# Nanobody variants against a CGCGG family rSAM-modified RiPP protein

The target was a CGCGG family rSAM-modified RiPP protein.

Target sequence: MASVSHNDAEPITDRMHDNSWSANLEKPHHADDSTLVIEQAIDAIDHTESGNHVNLVTHGDHGHPREYLFGALADEYGGDIEWSYVEQCGCGGHVTRVHV

Starting nanobody, numbered sequentially along the chain: QVQLVETGGGLVQPGGSLRLSCTASGFTFDDYAMNWVRQAPGKGLEWLSGIFGYGGRPYYADSVKGRFTISRDNAKNTLYLQMNSLQPDDTAVYFCAKDGDDNVITIGGTEHLIWGQGTQVTVSS

Predicted structure:
């Protein structure tokens, strides 16, 4: 391992996305692991080309993403990205739209 | 071997409705987002809608939002598209499609999709 990185968790995607997309962070294994949700949210953003957005669909068991995700995004990216809360879907998951 | 088989197409008058079905095999259906795309005569593929397997939030292209409803029945390995208020511009071959990545719905993009044989929908007076 060449670096000690916060992002050594399993990646959410294996490709750079040149269109806007939605990342599924509400699978059953996300329910038990908010750290994984944060790490895969960062991976999703890092794999989104400038000029696009990614919708982070986070598991409802972790509550509103402002409680645990937004602070982590601010720490990682500062002012280099913008995001907004979009909605809670009928499935209980929460949608955060990140503009890269 | 991934297989996606679309049914339910046909001829319908403007303003009419159709329900398409897609039976999937050769992969763990529940794990993958599923999509509908279409190809009008002489045109490229147009992404219409996608839905995740767990938690099921649907996504729609602006051109069909409010008229089309995507759904899935994981127990039957089946994807559905309910199409209402059909117009002549909706005439196309409709394809069920799977992204190669199980965590992804690409909004407006079709380049990473694996699609089936298609079913013809014709909207004409």
């Amino acid at each position: 391992m060449a670096s000690v990185s916060h992002n050594d968790a399993e990646p959410i995607t294996d490709r750079m996305h040149d269109n806007s997309w939605s990342a599924n962070l509400e699978k059953p294994h996300h329910a038990d692991d908010s750290t994984l949700v944060i790490e895969q949210a960062i991976d999703a953003i890092d794999h989104t080309e400038s000029g696009n957005h990614v919708n982070l669909v986070t598991h409802g068991d972790h509550g509103h993403p402002r409680e645990y995700l937004f602070g982590a995004l601010a720490d990682e990216y500062g002012g280099d990205i913008e995001w907004s809360y979009v909605e809670q879907c009928g499935c209980g998951g929460h949608v955060t739209r990140v503009h890269v | 071997q991934v297989q996606l088989v679309e049914t339910g197409g046909g001829l319908v008058q403007p303003g009419g409705s159709l329900r398409l079905s897609c039976t999937a095999s050769g992969f763990t259906f529940d794990d993958y987002a599923m999509n509908w795309v279409r190809q009008a005569p002489g045109k490229g593929l147009e992404w219409l809608s996608g839905i995740f397997g767990y938690g099921g939030r649907p996504y729609y292209a602006d051109s069909v939002k409010g008229r089309f409803t995507i759904s899935r029945d994981n127990a039957k390995n089946t994807l559905y598209l309910q199409m209402n208020s059909l117009q002549p511009d909706d005439t196309a071959v409709y394809f069920c499609a799977k992204d190669g990545d199980d965590n992804v719905i690409t909004i407006g993009g079709t380049e990473h999709l694996i699609w089936g044989q298609g079913t013809q929908v014709t909207v004409s007076s």

All structures and binding effects described here were predicted by computation, and none was measured.

## CDR2 and CDR3 along the target's S20 to N24 segment

The first mutant changed F to L at position 52, G to R at position 55 and I to D at position 107, and its predicted binding was reduced. In the parent, the binder's F52 lay against target S22 and N24, whereas the smaller leucine reached only N24. I107 had rested on target S20 and W21 and paired its backbone with S20. Aspartate traded these contacts for a salt bridge to target R15 and a hydrogen bond to H17, while R55 bonded to the backbone of target C91. The new polar contacts apparently did not repay the lost packing and backbone pairing.

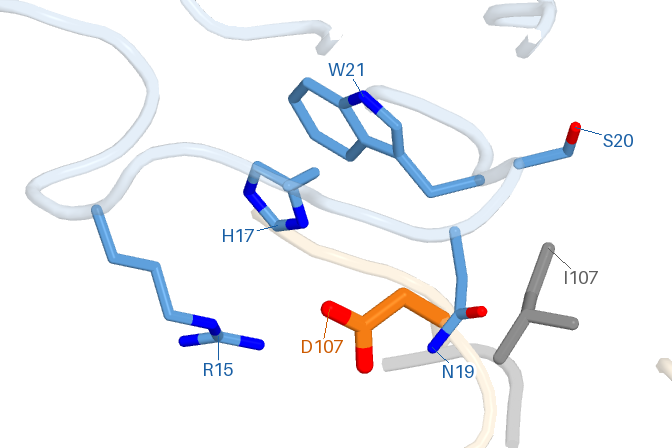
I to D at position 107, with the old binder laid onto the new pose, showing the old side chain in gray, the new one in orange and target R15, H17, S20 and W21 in blue. These views use one predicted model apiece and draw its polar contacts as dashes; some don't hold up in repeat predictions, and the text doesn't count them.

Changing D to M at position 31 and N to Q at position 103 was strongly disfavored by the calculation. The binder's D31 had no lasting contact, but N103 hydrogen-bonded to target K27 and to the backbones of I12 and N24. The mutant could not be placed reliably on the target. Glutamine's extra methylene may have been too long for this site, although the two changes were not separated.

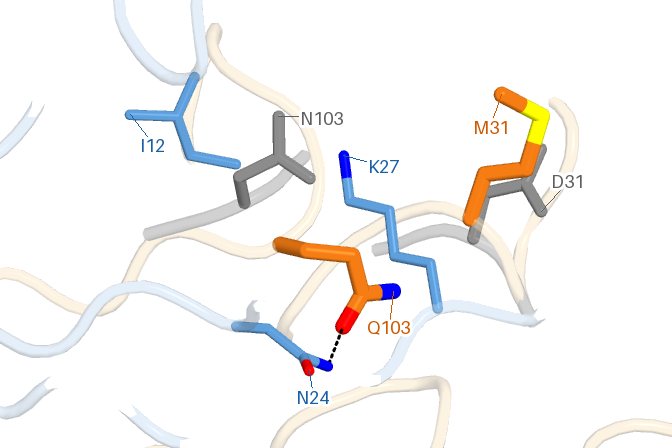
N to Q at position 103 and D to M at position 31, with target I12, N24 and K27.

Three CDR3 changes, D to R at position 99, D to Y at position 101 and G to A at position 108, greatly reduced predicted binding. In the parent, D99 grazed target R15, D101 hydrogen-bonded to target T13, and G108 had no consistent partner. No dependable complex emerged, so repulsion between the new arginine and target R15 was only one possible cause.

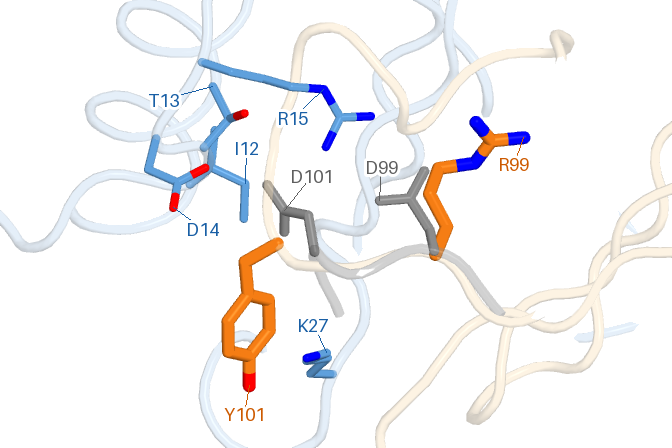
D to Y at position 101 and D to R at position 99, laid onto the parent's pose near target T13, D14 and R15.

## CDR2 at the hydrophobic patch, and CDR3 beside it

R to A at position 57, together with T to S at position 106, greatly improved predicted binding. The binder's R57 had formed a salt bridge with target E87 and lain across C89 and V95, while alanine only brushed target E26, C89 and C91. Serine gave up threonine's hydrogen bond to target R15 and its packing against N19. These losses did not explain the gain, though a bulky, charged arginine may have been costly on a largely nonpolar patch. This mutant became the parent.

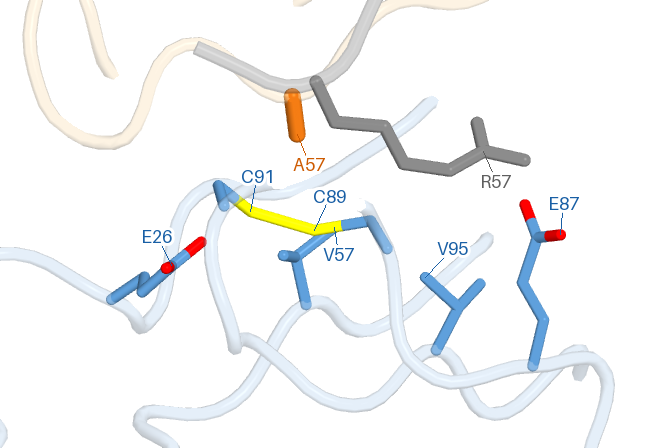
R to A at position 57, with target V57, E87, C89 and V95.

The next mutant combined A to R at position 57 with D to E at position 99 and was expected to reduce affinity sharply. Arginine recovered its salt bridge to target E87 but also sat near the positive target R97, and the binder's Y54 and D102 lost backbone hydrogen bonds to target N24. Neither acid at position 99 made a steady contact. This pointed to arginine as the liability, without isolating it.

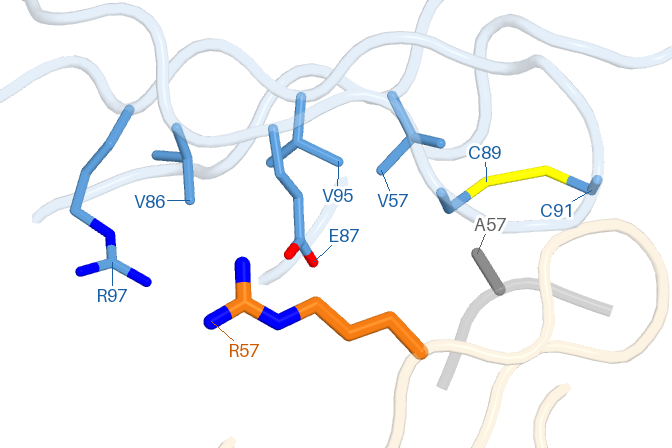
A to R at position 57, with target E87, C89, V95 and R97.

With F to L at position 52 and G to T at position 109, predicted binding fell steeply. The parent's F52 covered target S22 and N24, and G109 just reached target N19. The mutant had no trustworthy bound arrangement. Both mutants carrying L52 had now fared poorly, suggesting that a flat ring suited this strand better than a branched side chain.

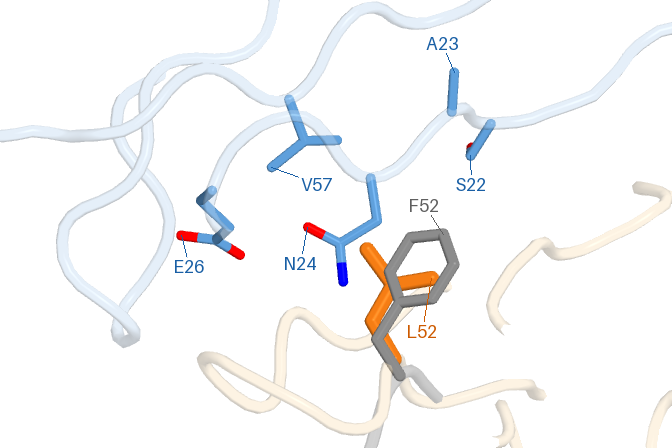
F to L at position 52, with target S22, A23 and N24.

The calculation favored A to M at position 57 combined with N to D at position 103. Methionine reached target V57, C89 and V95, covering the nonpolar patch without bringing a charge. D103 kept the backbone pairing with target N24, added a hydrogen bond to it and lay against target K27, although the contacts with I12 went. Aspartate preserved asparagine's length, and its charge plausibly suited the nearby lysine. Either change could have supplied the gain, and both were carried forward.

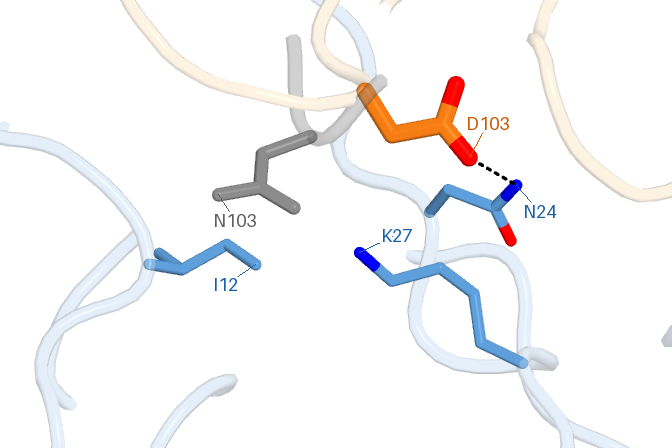
N to D at position 103, with target I12, N24 and K27.

F to W at position 52 and S to P at position 106 were expected to reduce affinity greatly. Tryptophan still lay on target S22, A23 and N24 but lost phenylalanine's contact with target V57, and the binder's Y54 lost its backbone bond to N24. Proline, like serine, made only glancing contacts. The larger ring may have shifted CDR2, or proline may have strained CDR3 where it paired with the target.

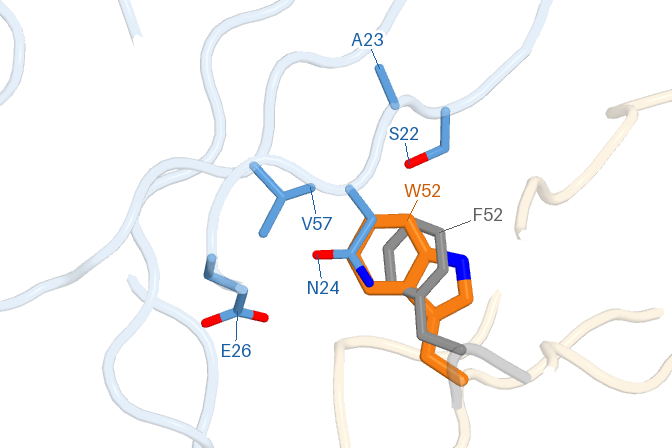
F to W at position 52, with target S22, A23, N24 and V57.

## Around target R15 and along the paired strand

Predicted binding was much reduced by D to W at position 99 with H to Q at position 112. Both parent residues had held target R15, D99 through a salt bridge and H112 through a hydrogen bond and packing. Tryptophan lay against the arginine without balancing its charge, and glutamine scarcely reached it. The loss of these polar partners was the likely cost.

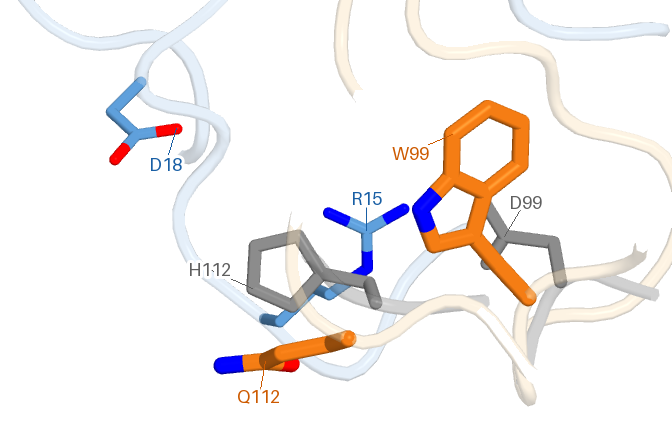
H to Q at position 112 and D to W at position 99, with target R15 and D18.

A mutant with G to P at position 55, I to Y at position 105 and S to G at position 106 was strongly disfavored. Tyrosine kept the backbone pairing with target S22 and added packing there, while position 106 stayed in light contact. Proline pressed on target E26, which glycine had only skimmed, and the neighboring binder Y54 lost its packing against E26 and K27. Proline may have reshaped the CDR2 turn, though the other changes could also have contributed.

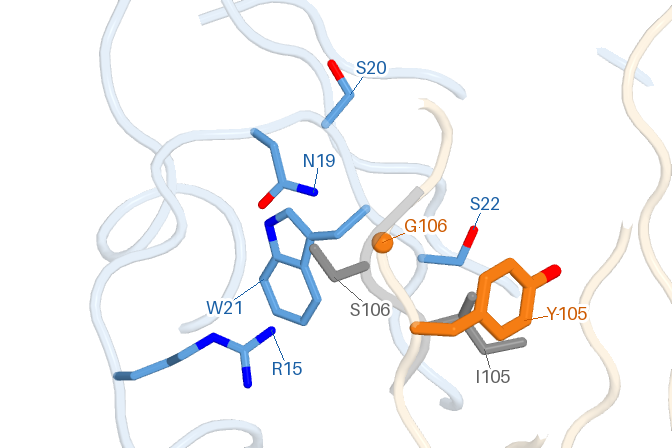
I to Y at position 105 and S to G at position 106, with target S20, W21 and S22.

Y to F at position 54 plus G to T at position 109 reduced predicted binding. Phenylalanine retained the backbone bond to target N24 and the packing against E26, K27 and P28. Threonine met target N19 more fully than glycine had, and the binder's S106 gained a hydrogen bond to target R15. The contacts offered no explanation for the decline.

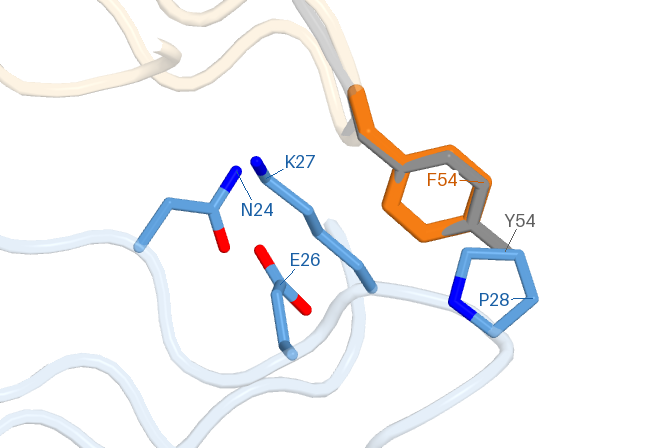
Y to F at position 54, with target N24, E26, K27 and P28.

## The target's V57 face and the flanks of CDR3

The calculation disfavored Y to F at position 59 paired with S to Y at position 106. F59 lost the hydroxyl bond to target S22 but extended its packing to target N55 and V57. Y106 hydrogen-bonded to target R15 and H17 and lay against W21, far more than serine had done. However, the binder's D101 lost contacts with target T13 and D14, and D102 lost its salt bridge to target K27, so the large ring may have displaced the loop.

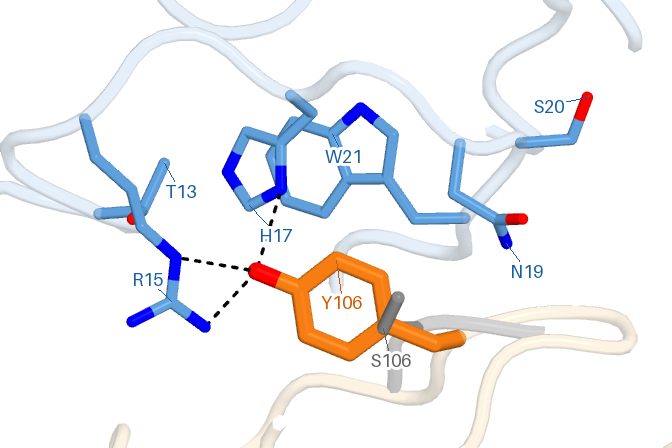
S to Y at position 106, with target R15, H17 and W21.

M to A at position 57, Y to F at position 59 and D to E at position 102 were together expected to enhance affinity. Of methionine's partners, alanine kept only target V57, while F59 spread across target S22, N55, V57 and V95. The smaller residue may have let the ring take over part of the patch. E102 lost the salt bridge to target K27, but the binder's D103 picked it up. No single change could be credited, and all three passed into the new parent.

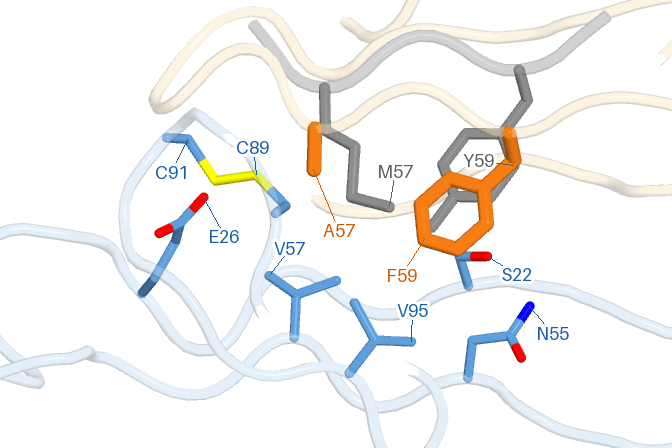
Y to F at position 59 and M to A at position 57, with target S22, N55, V57 and V95.

After G to E at position 55 and S to R at position 106, predicted binding dropped sharply. The parent's S106 had hydrogen-bonded to target R15, and arginine put a positive charge beside it instead, probably causing repulsion. E55 hardly reached target C91, and CDR2 lost contacts with target N24 through Y54, V57 through A57 and V95 through F59.

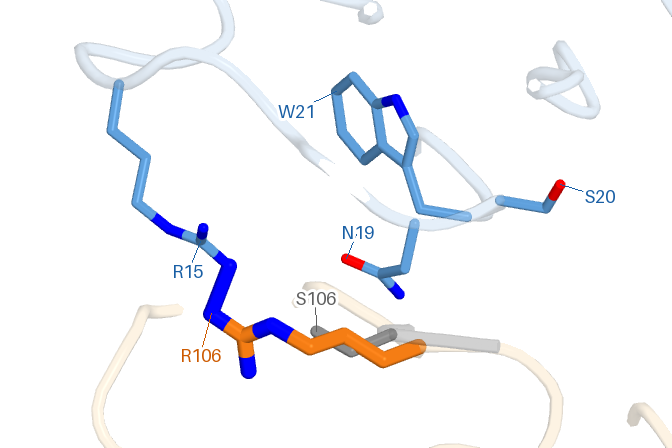
S to R at position 106, with target R15, N19, S20 and W21.

The combination of F to Y at position 59, V to Y at position 104 and G to P at position 109 was heavily disfavored. Y104 kept valine's contacts with target H17 and W21 and added a hydrogen bond to R15, while P109 made a backbone bond to target N19. Y59, however, only grazed target V57 and V95, and the binder's A57 and D103 also lost packing. Weaker coverage of the hydrophobic patch may have outweighed the additions.

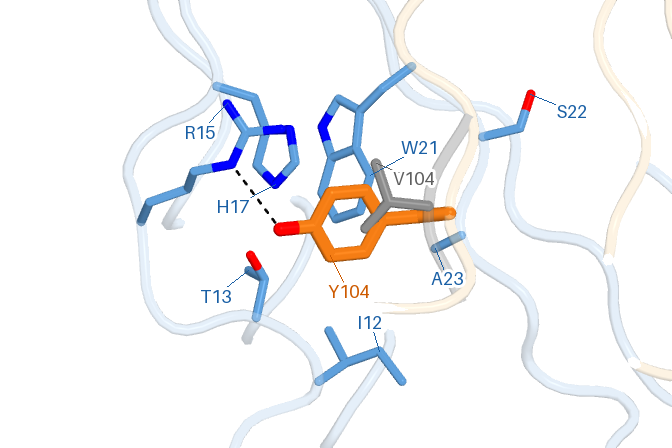
V to Y at position 104, with target R15, H17 and W21.

Changing F to Y at position 59 and D to N at position 103 greatly reduced predicted binding. Tyrosine regained its hydrogen bond to target S22 but left target N55, V57 and V95. Asparagine bonded to the backbone of target I12 and replaced the salt bridge to K27 with a hydrogen bond. Nonpolar coverage, charge pairing or both seemed to matter more than these hydrogen bonds, and the parent was kept.

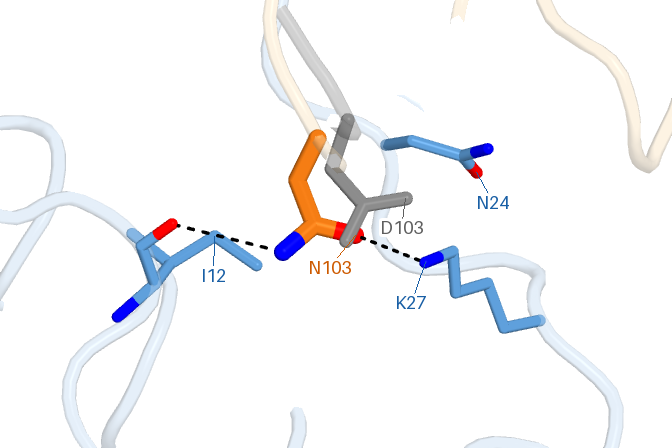
D to N at position 103, with target I12, N24 and K27.

## The whole interface

The best design carried R to A at position 57, Y to F at position 59, D to E at position 102, N to D at position 103 and T to S at position 106. Its predicted binding was greatly improved over the start, and its interface was modelled with confidence.

Final sequence: QVQLVETGGGLVQPGGSLRLSCTASGFTFDDYAMNWVRQAPGKGLEWLSGIFGYGGAPFYADSVKGRFTISRDNAKNTLYLQMNSLQPDDTAVYFCAKDGDEDVISIGGTEHLIWGQGTQVTVSS

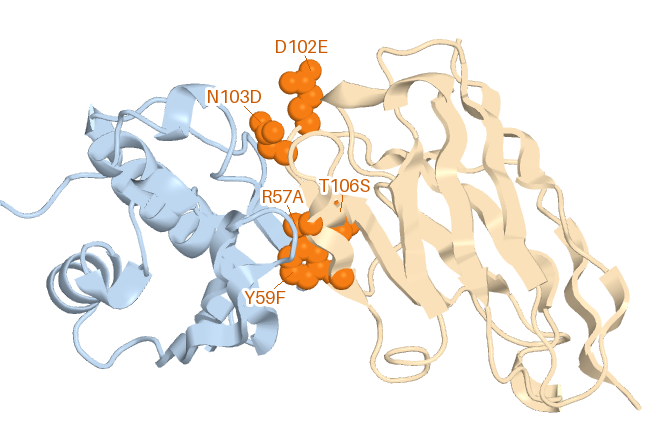
The final complex, with the target in pale blue, the binder in pale orange and the side chains that differ from the start as orange spheres.

The predictions favored a binder whose CDR3 paired its backbone with target N24, S22 and S20 through positions 103, 105 and 107, with nonpolar V104 and I107 against target W21. They preferred a short acid at position 103 beside target K27, and a small S106 and a polar H112 around target R15. In CDR2, they favored F52 over the target strand, Y54 against target E26 to P28, and glycine at position 55. Target V57 and V95 were best covered by F59 next to a small, uncharged residue at binder position 57.

Since the changes came in groups, the warnings were inferences. The disfavored mutants argued against arginine at position 57 or 106, a resized side chain at 52, a longer one at 103, an acid at 107, bulky replacements for D99, and giving up glycine at 55 or 109. Extra hydrogen bonds generally did not improve predicted binding when they came at the cost of backbone pairing or nonpolar packing.